# Mutations in a minibinder against a chalcone isomerase domain-containing protein

The binder covers a surface where a hydrophobic strand–loop–strand segment lies beside a largely polar helix. This surface belongs to a chalcone isomerase domain-containing protein from Litorilituus sediminis. All structures here are computer models, and all binding effects are predicted from them rather than measured.

Target sequence: MKQVGSAKFSLLFWDIYESTLYTHSGTYSSLQSDSPVYFKIRYLRDISSQELIARTLEQWQHLAIPDEKIEQYSELLTDLWPDIKAGDSLALLKTASQSQFFFNDKAIGMVDNQQFGDDFLSIWLSTNTSQPALRRQLLGVQYDGS

Starting binder sequence: GNNEIIYVTRFYKDPNEFADVTIYYDKDDGEYYIDIEYYSRDDGEPVFIDEERYRIKSESELNFYLFLLKLLKQ

Backbone model:
Amino acid sequence: MKQVGSAKFSLLFWDIYESTLYTHSGTYSSLQSDSPVYFKIRYLRDISSQELIARTLEQWQHLAIPDEKIEQYSELLTDLWPDIKAGDSLALLKTASQSQFFFNDKAIGMVDNQQFGDDFLSIWLSTNTSQPALRRQLLGVQYDGS
Amino acid sequence: GNNEIIYVTRFYKDPNEFADVTIYYDKDDGEYYIDIEYYSRDDGEPVFIDEERYRIKSESELNFYLFLLKLLKQ
């Protein structure tokens, strides 16, 4: 897969995480694509799984994802996500029908839900993302999709 | 101004470089802000270097900043 773009999220003097988006073409389109998307986050701070899940649920609330979906997703993430130490990575491979999570490049579990992968990626890639600067960087050169 | 202070803290990059963080509500425009003032010490005295100020657009964004500040204290 080819890199589309990467972004580093920072506050004060410190970096919090780095993220990278991959596709087969090296470009991303929100128009209906069945091609795989790989999204990898490398964390630079320790974060408990409970805190990481809480922040994820808040981002879905910001995007107006229905509460019923958020509750279902919370249960799935609680079963899958480990505590994070600085240097660890968490990645999602989204295909047309399912999503596979990787922790430090090792598969840790699958979400067999067609909507989950899009809803998860929307946290960074939606035009309504809470972090438009990160979205721009992840999409590469910002040009209507970039 | 006419501000209500919500949270105040300080972070040290090293003994000679620090940032003061204030989260406040501005009663004049009805908005929440995070203000970050950067300082460096010269002969033991703090010297103002720079300032960043961002509007906090929602409760979710406020919670996110509070999480980040807590994370950076560990």

The 74-residue binder meets the target with a sheet and a helix. From the sheet, Phe11, Lys13, Ala19, Val21, Ile36 and Tyr38 surround target Leu12, Phe13 and Trp14. From the helix, Phe64, Phe67, Leu68, Leu71 and Leu72 cover a patch extending from that hydrophobic segment to target Arg55.

Mutations always refer to the binder. Each mutant is built on and compared with the baseline, the best design up to that point.

## p.Leu72Val + p.Gln74Leu

This mutant gives a large predicted loss and cannot be placed confidently on the target. Helix residue Leu72 contacts target Leu11, Leu12, Trp14 and Ile16, whereas terminal Gln74 only grazes target Arg45 and Asp46. The shorter valine may underfill the hydrophobic site, although the mutations are not separated.

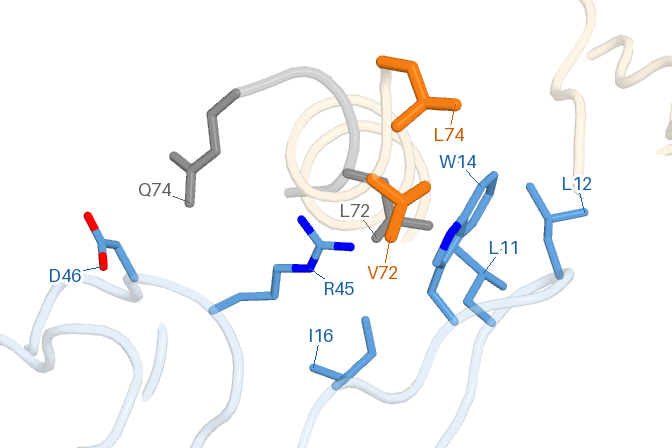
Close-up of p.Leu72Val + p.Gln74Leu with target Leu11, Leu12, Trp14, Ile16, Arg45 and Asp46, showing old side chains in gray, new ones in orange and target residues in blue. Dashes in these pictures mark polar contacts in a single prediction; a bond that most other predictions lack is treated as absent in the text.

## p.Phe11Ala + p.Phe18Met

The predicted loss is large, and no reliable binding orientation emerges. Alanine removes the first-strand ring that rests on target Leu12 and Trp14. This probably matters more than replacing Phe18, which only brushes target Phe13.

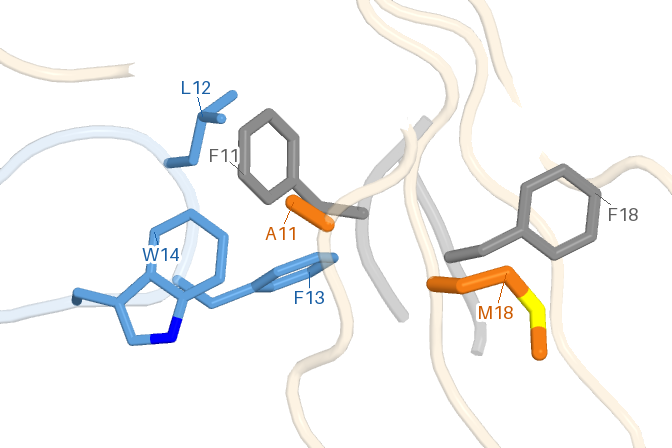
p.Phe11Ala + p.Phe18Met with target Leu12, Phe13 and Trp14.

## p.Tyr38Gln + p.Leu68Ile

A large predicted loss results, with the complex left uncertain. In the baseline, sheet residue Tyr38 lies against target Phe13, and helix residue Leu68 against target Phe9, Leu11 and Ile16. Losing the ring or introducing a β-branched side chain could each disturb this packing.

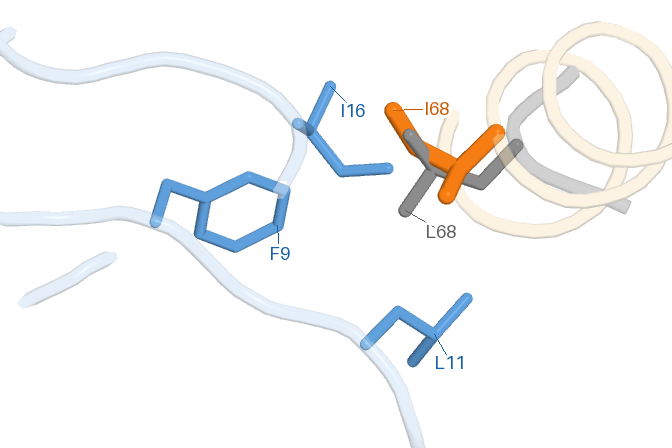
p.Leu68Ile with target Phe9, Leu11 and Ile16.

## p.Phe18Tyr + p.Leu71Ile

The pair produces a predicted loss. Tyr18 keeps the marginal contact with target Phe13. On the helix, Ile71 retains target Ile16 and Arg45 and adds a backbone hydrogen bond to Arg45, but no longer packs against target Ile47. Leucine's shape may suit this site better.

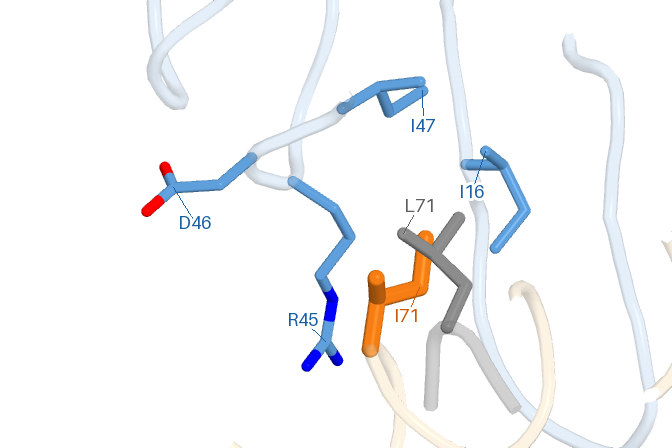
p.Leu71Ile with target Ile16, Arg45, Asp46 and Ile47.

## p.Phe11Gln + p.Ser60Pro + p.Asn63Arg + p.Phe67Trp

Together these cause a large predicted loss, without a dependable model of the complex. Polar glutamine replaces the ring on target Leu12 and Trp14, and tryptophan enlarges the ring on target Ile47, Glu51 and Arg55. Either could be responsible, while the original Ser60 and Asn63 merely skim target Glu58.

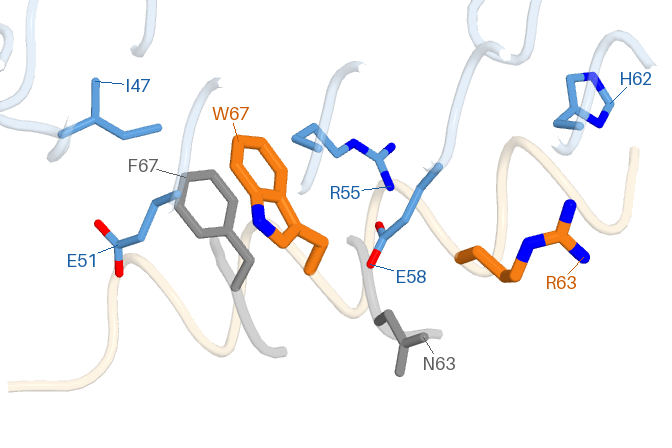
p.Phe67Trp and p.Asn63Arg with target Ile47, Glu51, Arg55 and Glu58.

## p.Phe67Met + p.Leu68Ile

This helix mutant shows a large predicted loss. Met67 keeps target Arg55 but loses Ile47 and Glu51, and Ile68 loses target Ile16. Binder Leu71 and Leu72 also shed contacts. Although binder Tyr65 settles against target Leu11, the helix appears less well seated.

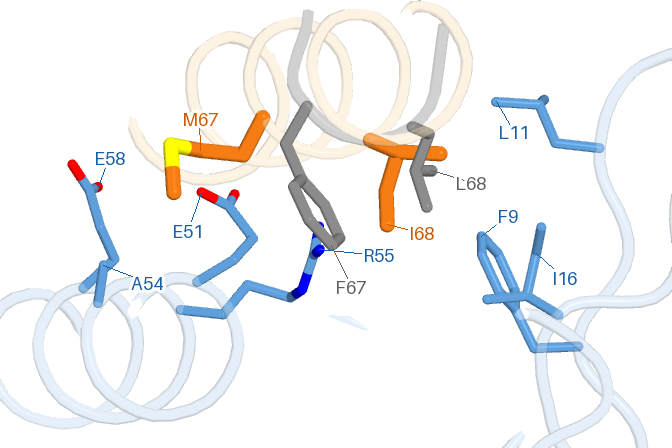
p.Phe67Met + p.Leu68Ile with target Phe9, Leu11, Ile16, Glu51 and Arg55.

## p.Glu45Ile + p.Asn63Arg

The result is a predicted gain, and both mutations enter the baseline. Where Asn63 hardly reaches target Glu58, the longer, positively charged arginine forms a salt bridge. That is the likelier cause, since strand position 45 makes no persistent target contact with either side chain.

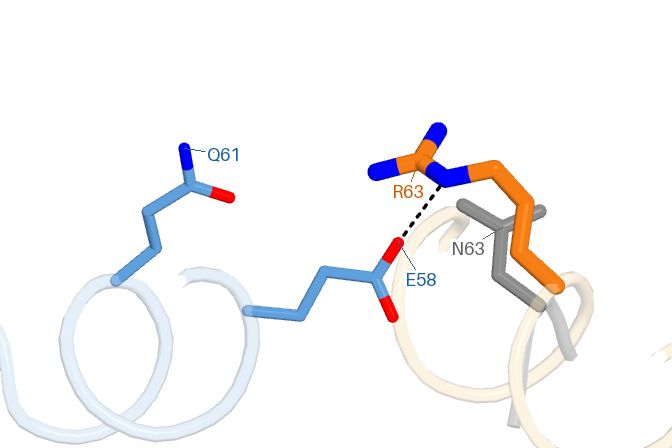
p.Asn63Arg with target Glu58 and Gln61.

## p.Lys13Glu + p.Val21Ala + p.Tyr38Lys + p.Phe64Trp

A large predicted loss accompanies this set. Glu13 largely releases target Phe13, and Ala21 and Lys38 lose steady contact with the target. Trp64 adds target Leu11 and Ile16 to its partners Phe9 and Arg55, but the binder shifts. Extra helix contacts apparently cannot offset the weakened hold on the target loop.

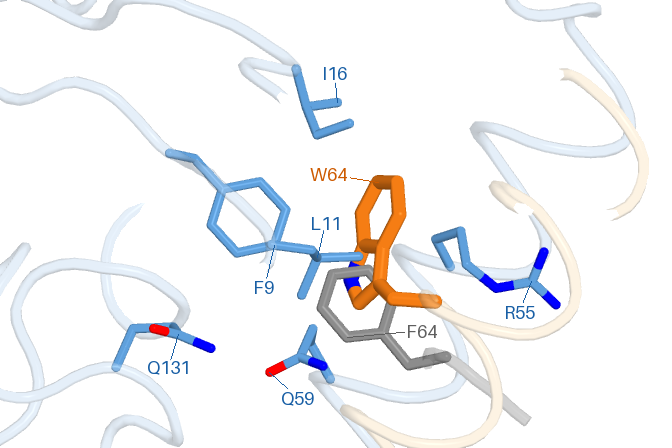
p.Phe64Trp with target Phe9, Leu11, Ile16 and Arg55.

## p.Ile36Val + p.Leu68Gln + p.Leu71Phe + p.Leu72Phe

The mutant incurs a large predicted loss, and its placement is unresolved. Valine shortens a contact with target Leu12, glutamine puts a polar group against target Phe9, Leu11 and Ile16, and bulky rings replace the leucines near the helix end. Any of these could spoil the fit.

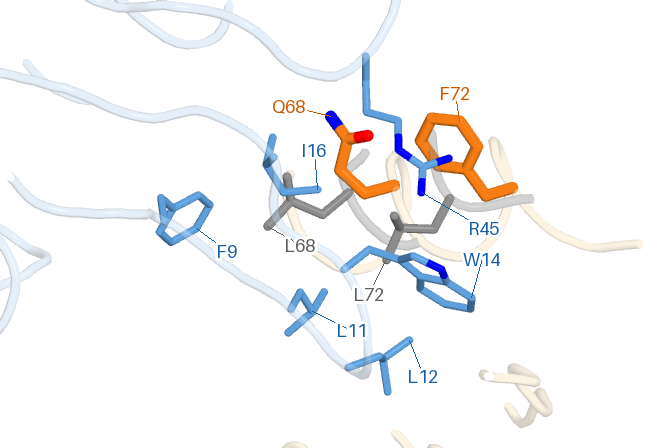
p.Leu72Phe and p.Leu68Gln, overlaid on the baseline pose, with target Phe9, Leu11, Leu12, Trp14 and Ile16.

## p.Glu17Trp + p.Arg63His

These mutations bring a predicted loss. Strand residue Trp17 contacts target Phe13, as glutamate does. The shorter, mostly neutral His63 gives up the salt bridge to target Glu58, and binder Phe64 loses target Arg55, which together plausibly explain the decline.

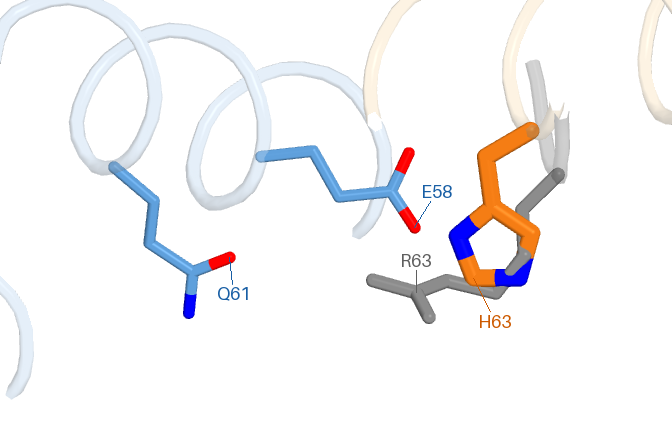
p.Arg63His with target Glu58 and Gln61.

## p.Glu61Met + p.Tyr65Phe

A predicted gain follows, making this mutant the baseline. Glu61 has no stable partner, whereas the flexible, uncharged Met61 packs against target His62 and Ser130. Position 65 trades a faint contact with target Leu11 for one with Gln131. Binder Ser60 gains target Gln61, and binder Phe64 gains target Gln59 and a backbone hydrogen bond to Glu58, suggesting a closer fit between the helices.

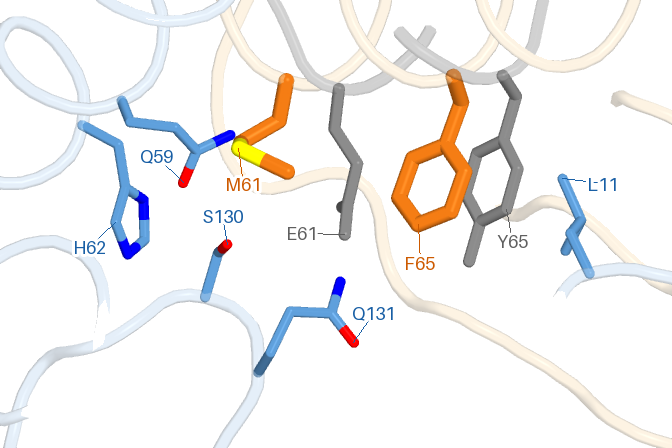
p.Glu61Met + p.Tyr65Phe with target Leu11, Gln59, His62, Ser130 and Gln131.

## p.Asp14Asn + p.Arg41Ile + p.Glu51Val + p.Tyr54Ile

These strand mutations yield a predicted gain and are all carried forward. Positions 14, 41 and 51 have no lasting target contact before or after. Ile54 now lightly touches target Leu11, and binder Phe65 packs against it. These modest changes do not clearly explain the gain.

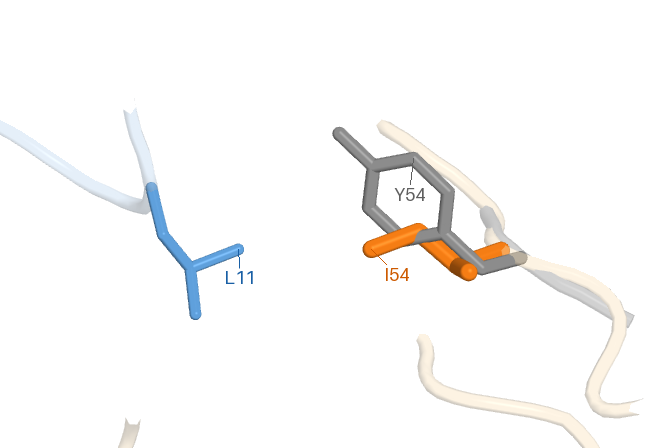
p.Tyr54Ile with target Leu11.

## p.Thr9Ile + p.Ile45Glu + p.Ile54Leu + p.Arg63Asn

Here the outcome is a predicted loss. In this baseline Arg63 hydrogen-bonds to target Gln61, whereas Asn63 only grazes target Arg55 and Glu58. Leu54 loses the light touch on target Leu11, and positions 9 and 45 remain out of contact. The result supports arginine at 63 without isolating it.

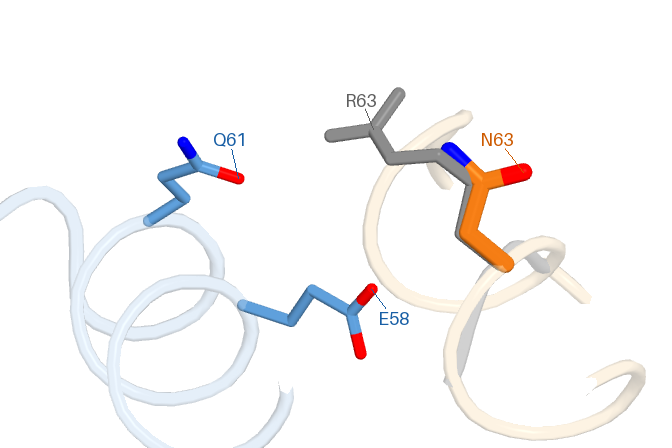
p.Arg63Asn with target Glu58 and Gln61.

## p.Phe11Val + p.Phe18Tyr + p.Tyr38Asp + p.Leu72Phe

The combination gives a large predicted loss and no trustworthy pose. It removes the rings of Phe11 and Tyr38 from target Leu12, Phe13 and Trp14, introduces a charge there and enlarges Leu72. Those changes probably outweigh the peripheral Tyr18.

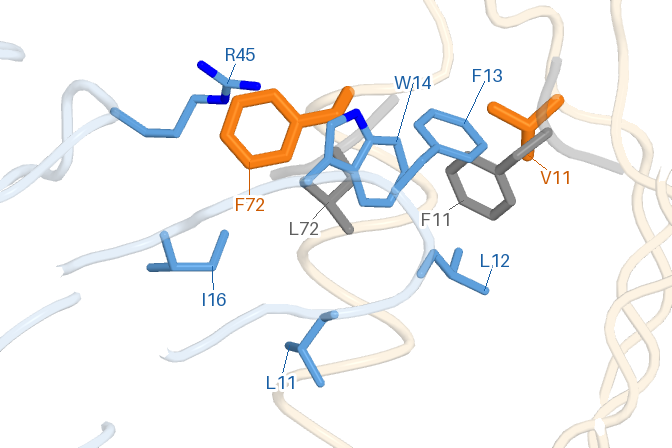
p.Leu72Phe and p.Phe11Val with target Leu11, Leu12, Phe13 and Trp14.

## p.Ser60Pro + p.Phe65Tyr

Predicted binding is essentially unchanged, and the baseline stays. Pro60 still packs against target Glu58 and Gln61 but lacks serine's hydrogen bond to the Glu58 backbone. Tyr65 keeps target Leu11 and adds a hydrogen bond to target Gln131. The effects may cancel, or both may be small.

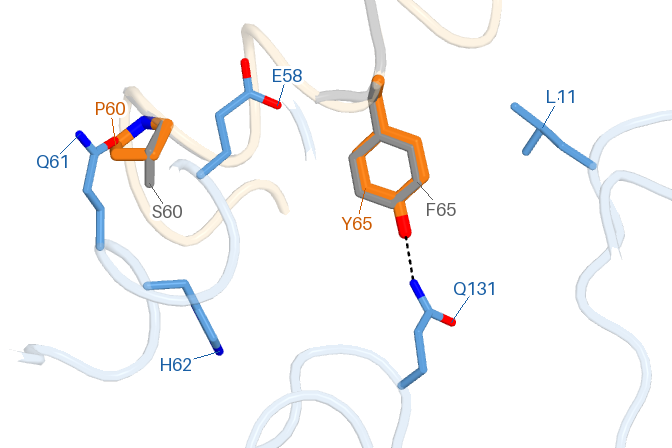
p.Ser60Pro + p.Phe65Tyr with target Leu11, Glu58, Gln61 and Gln131.

## p.Ile5Thr + p.Phe65Tyr

The prediction is again neutral, and neither mutation is kept. Strand position 5 stays clear of the target, while Tyr65 repeats its contacts with target Leu11 and Gln131. The added hydrogen bond seems to offer little, perhaps because water can satisfy the same groups.

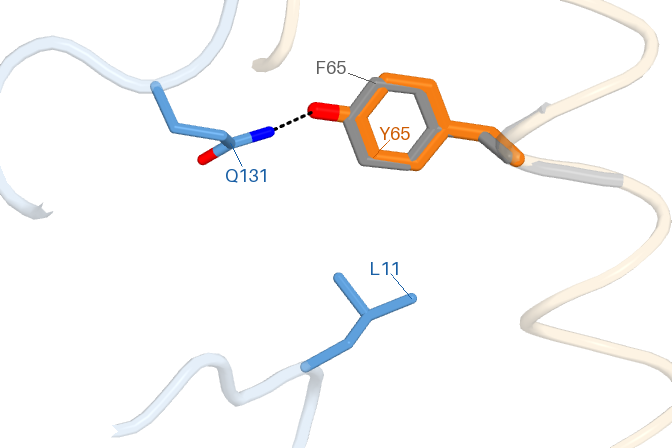
p.Phe65Tyr with target Leu11 and Gln131.

## p.Phe11Met + p.Ile36Leu + p.Ile54Met + p.Phe67Tyr

This mutant registers a large predicted loss. Met11 keeps target Leu12 and Trp14, and Leu36 keeps Leu12, but Met54 leaves target Leu11 and Tyr67 loses target Arg55. Binder Leu72 gains target Arg45, while binder Ser60, Met61 and Phe64 each lose an interaction with the target helix. Even conservative replacements, when combined, appear to loosen the fit.

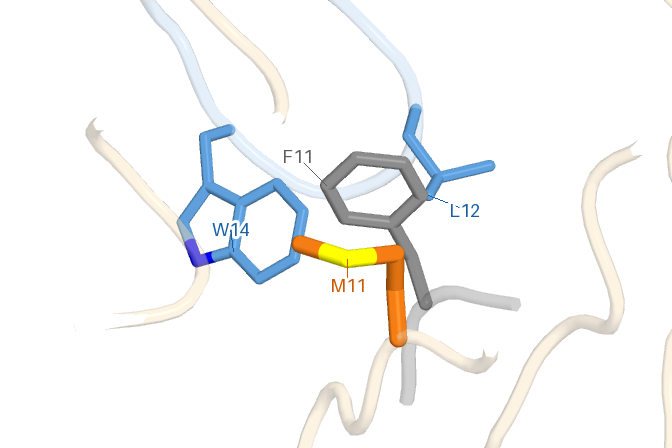
p.Phe11Met with target Leu12 and Trp14.

## The best design and what the target favors

Final binder sequence: GNNEIIYVTRFYKNPNEFADVTIYYDKDDGEYYIDIEYYSIDDGIPVFIDVERIRIKSESMLRFFLFLLKLLKQ

The best design carries p.Asp14Asn + p.Arg41Ile + p.Glu45Ile + p.Glu51Val + p.Tyr54Ile + p.Glu61Met + p.Asn63Arg + p.Tyr65Phe. It shows a large predicted gain over the start, with a confidently modelled interface.

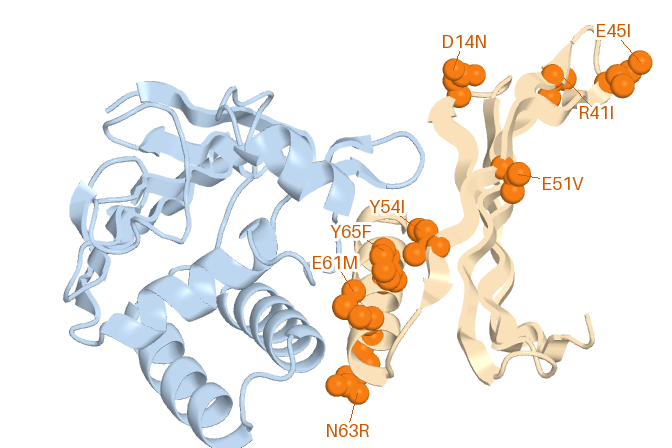
The final complex, with the target in pale blue, the binder in pale orange and side chains that differ from the start as orange spheres.

The predictions favor preserving the hydrophobic center. On the binder's sheet, this means aromatic Phe11 and Tyr38, supported by Lys13, Ala19, Val21 and Ile36, around target Leu12, Phe13 and Trp14. On its helix, it means phenylalanine at 64 and 67 against target Arg55 and its surroundings, and leucine at 68, 71 and 72 across target Phe9, Leu11, Trp14, Ile16 and Ile47.

At the edge, the models favor methionine at binder position 61 against target Gln59, His62 and Ser130, and arginine at 63 within reach of target Glu58 or Gln61. Position 65 accepts phenylalanine or tyrosine beside target Leu11, and position 60 appears to tolerate proline.

Although mutations were tested only in combination, the predictions argue against shrinking or enlarging the central side chains, making them polar, or replacing the helix leucines with β-branched residues.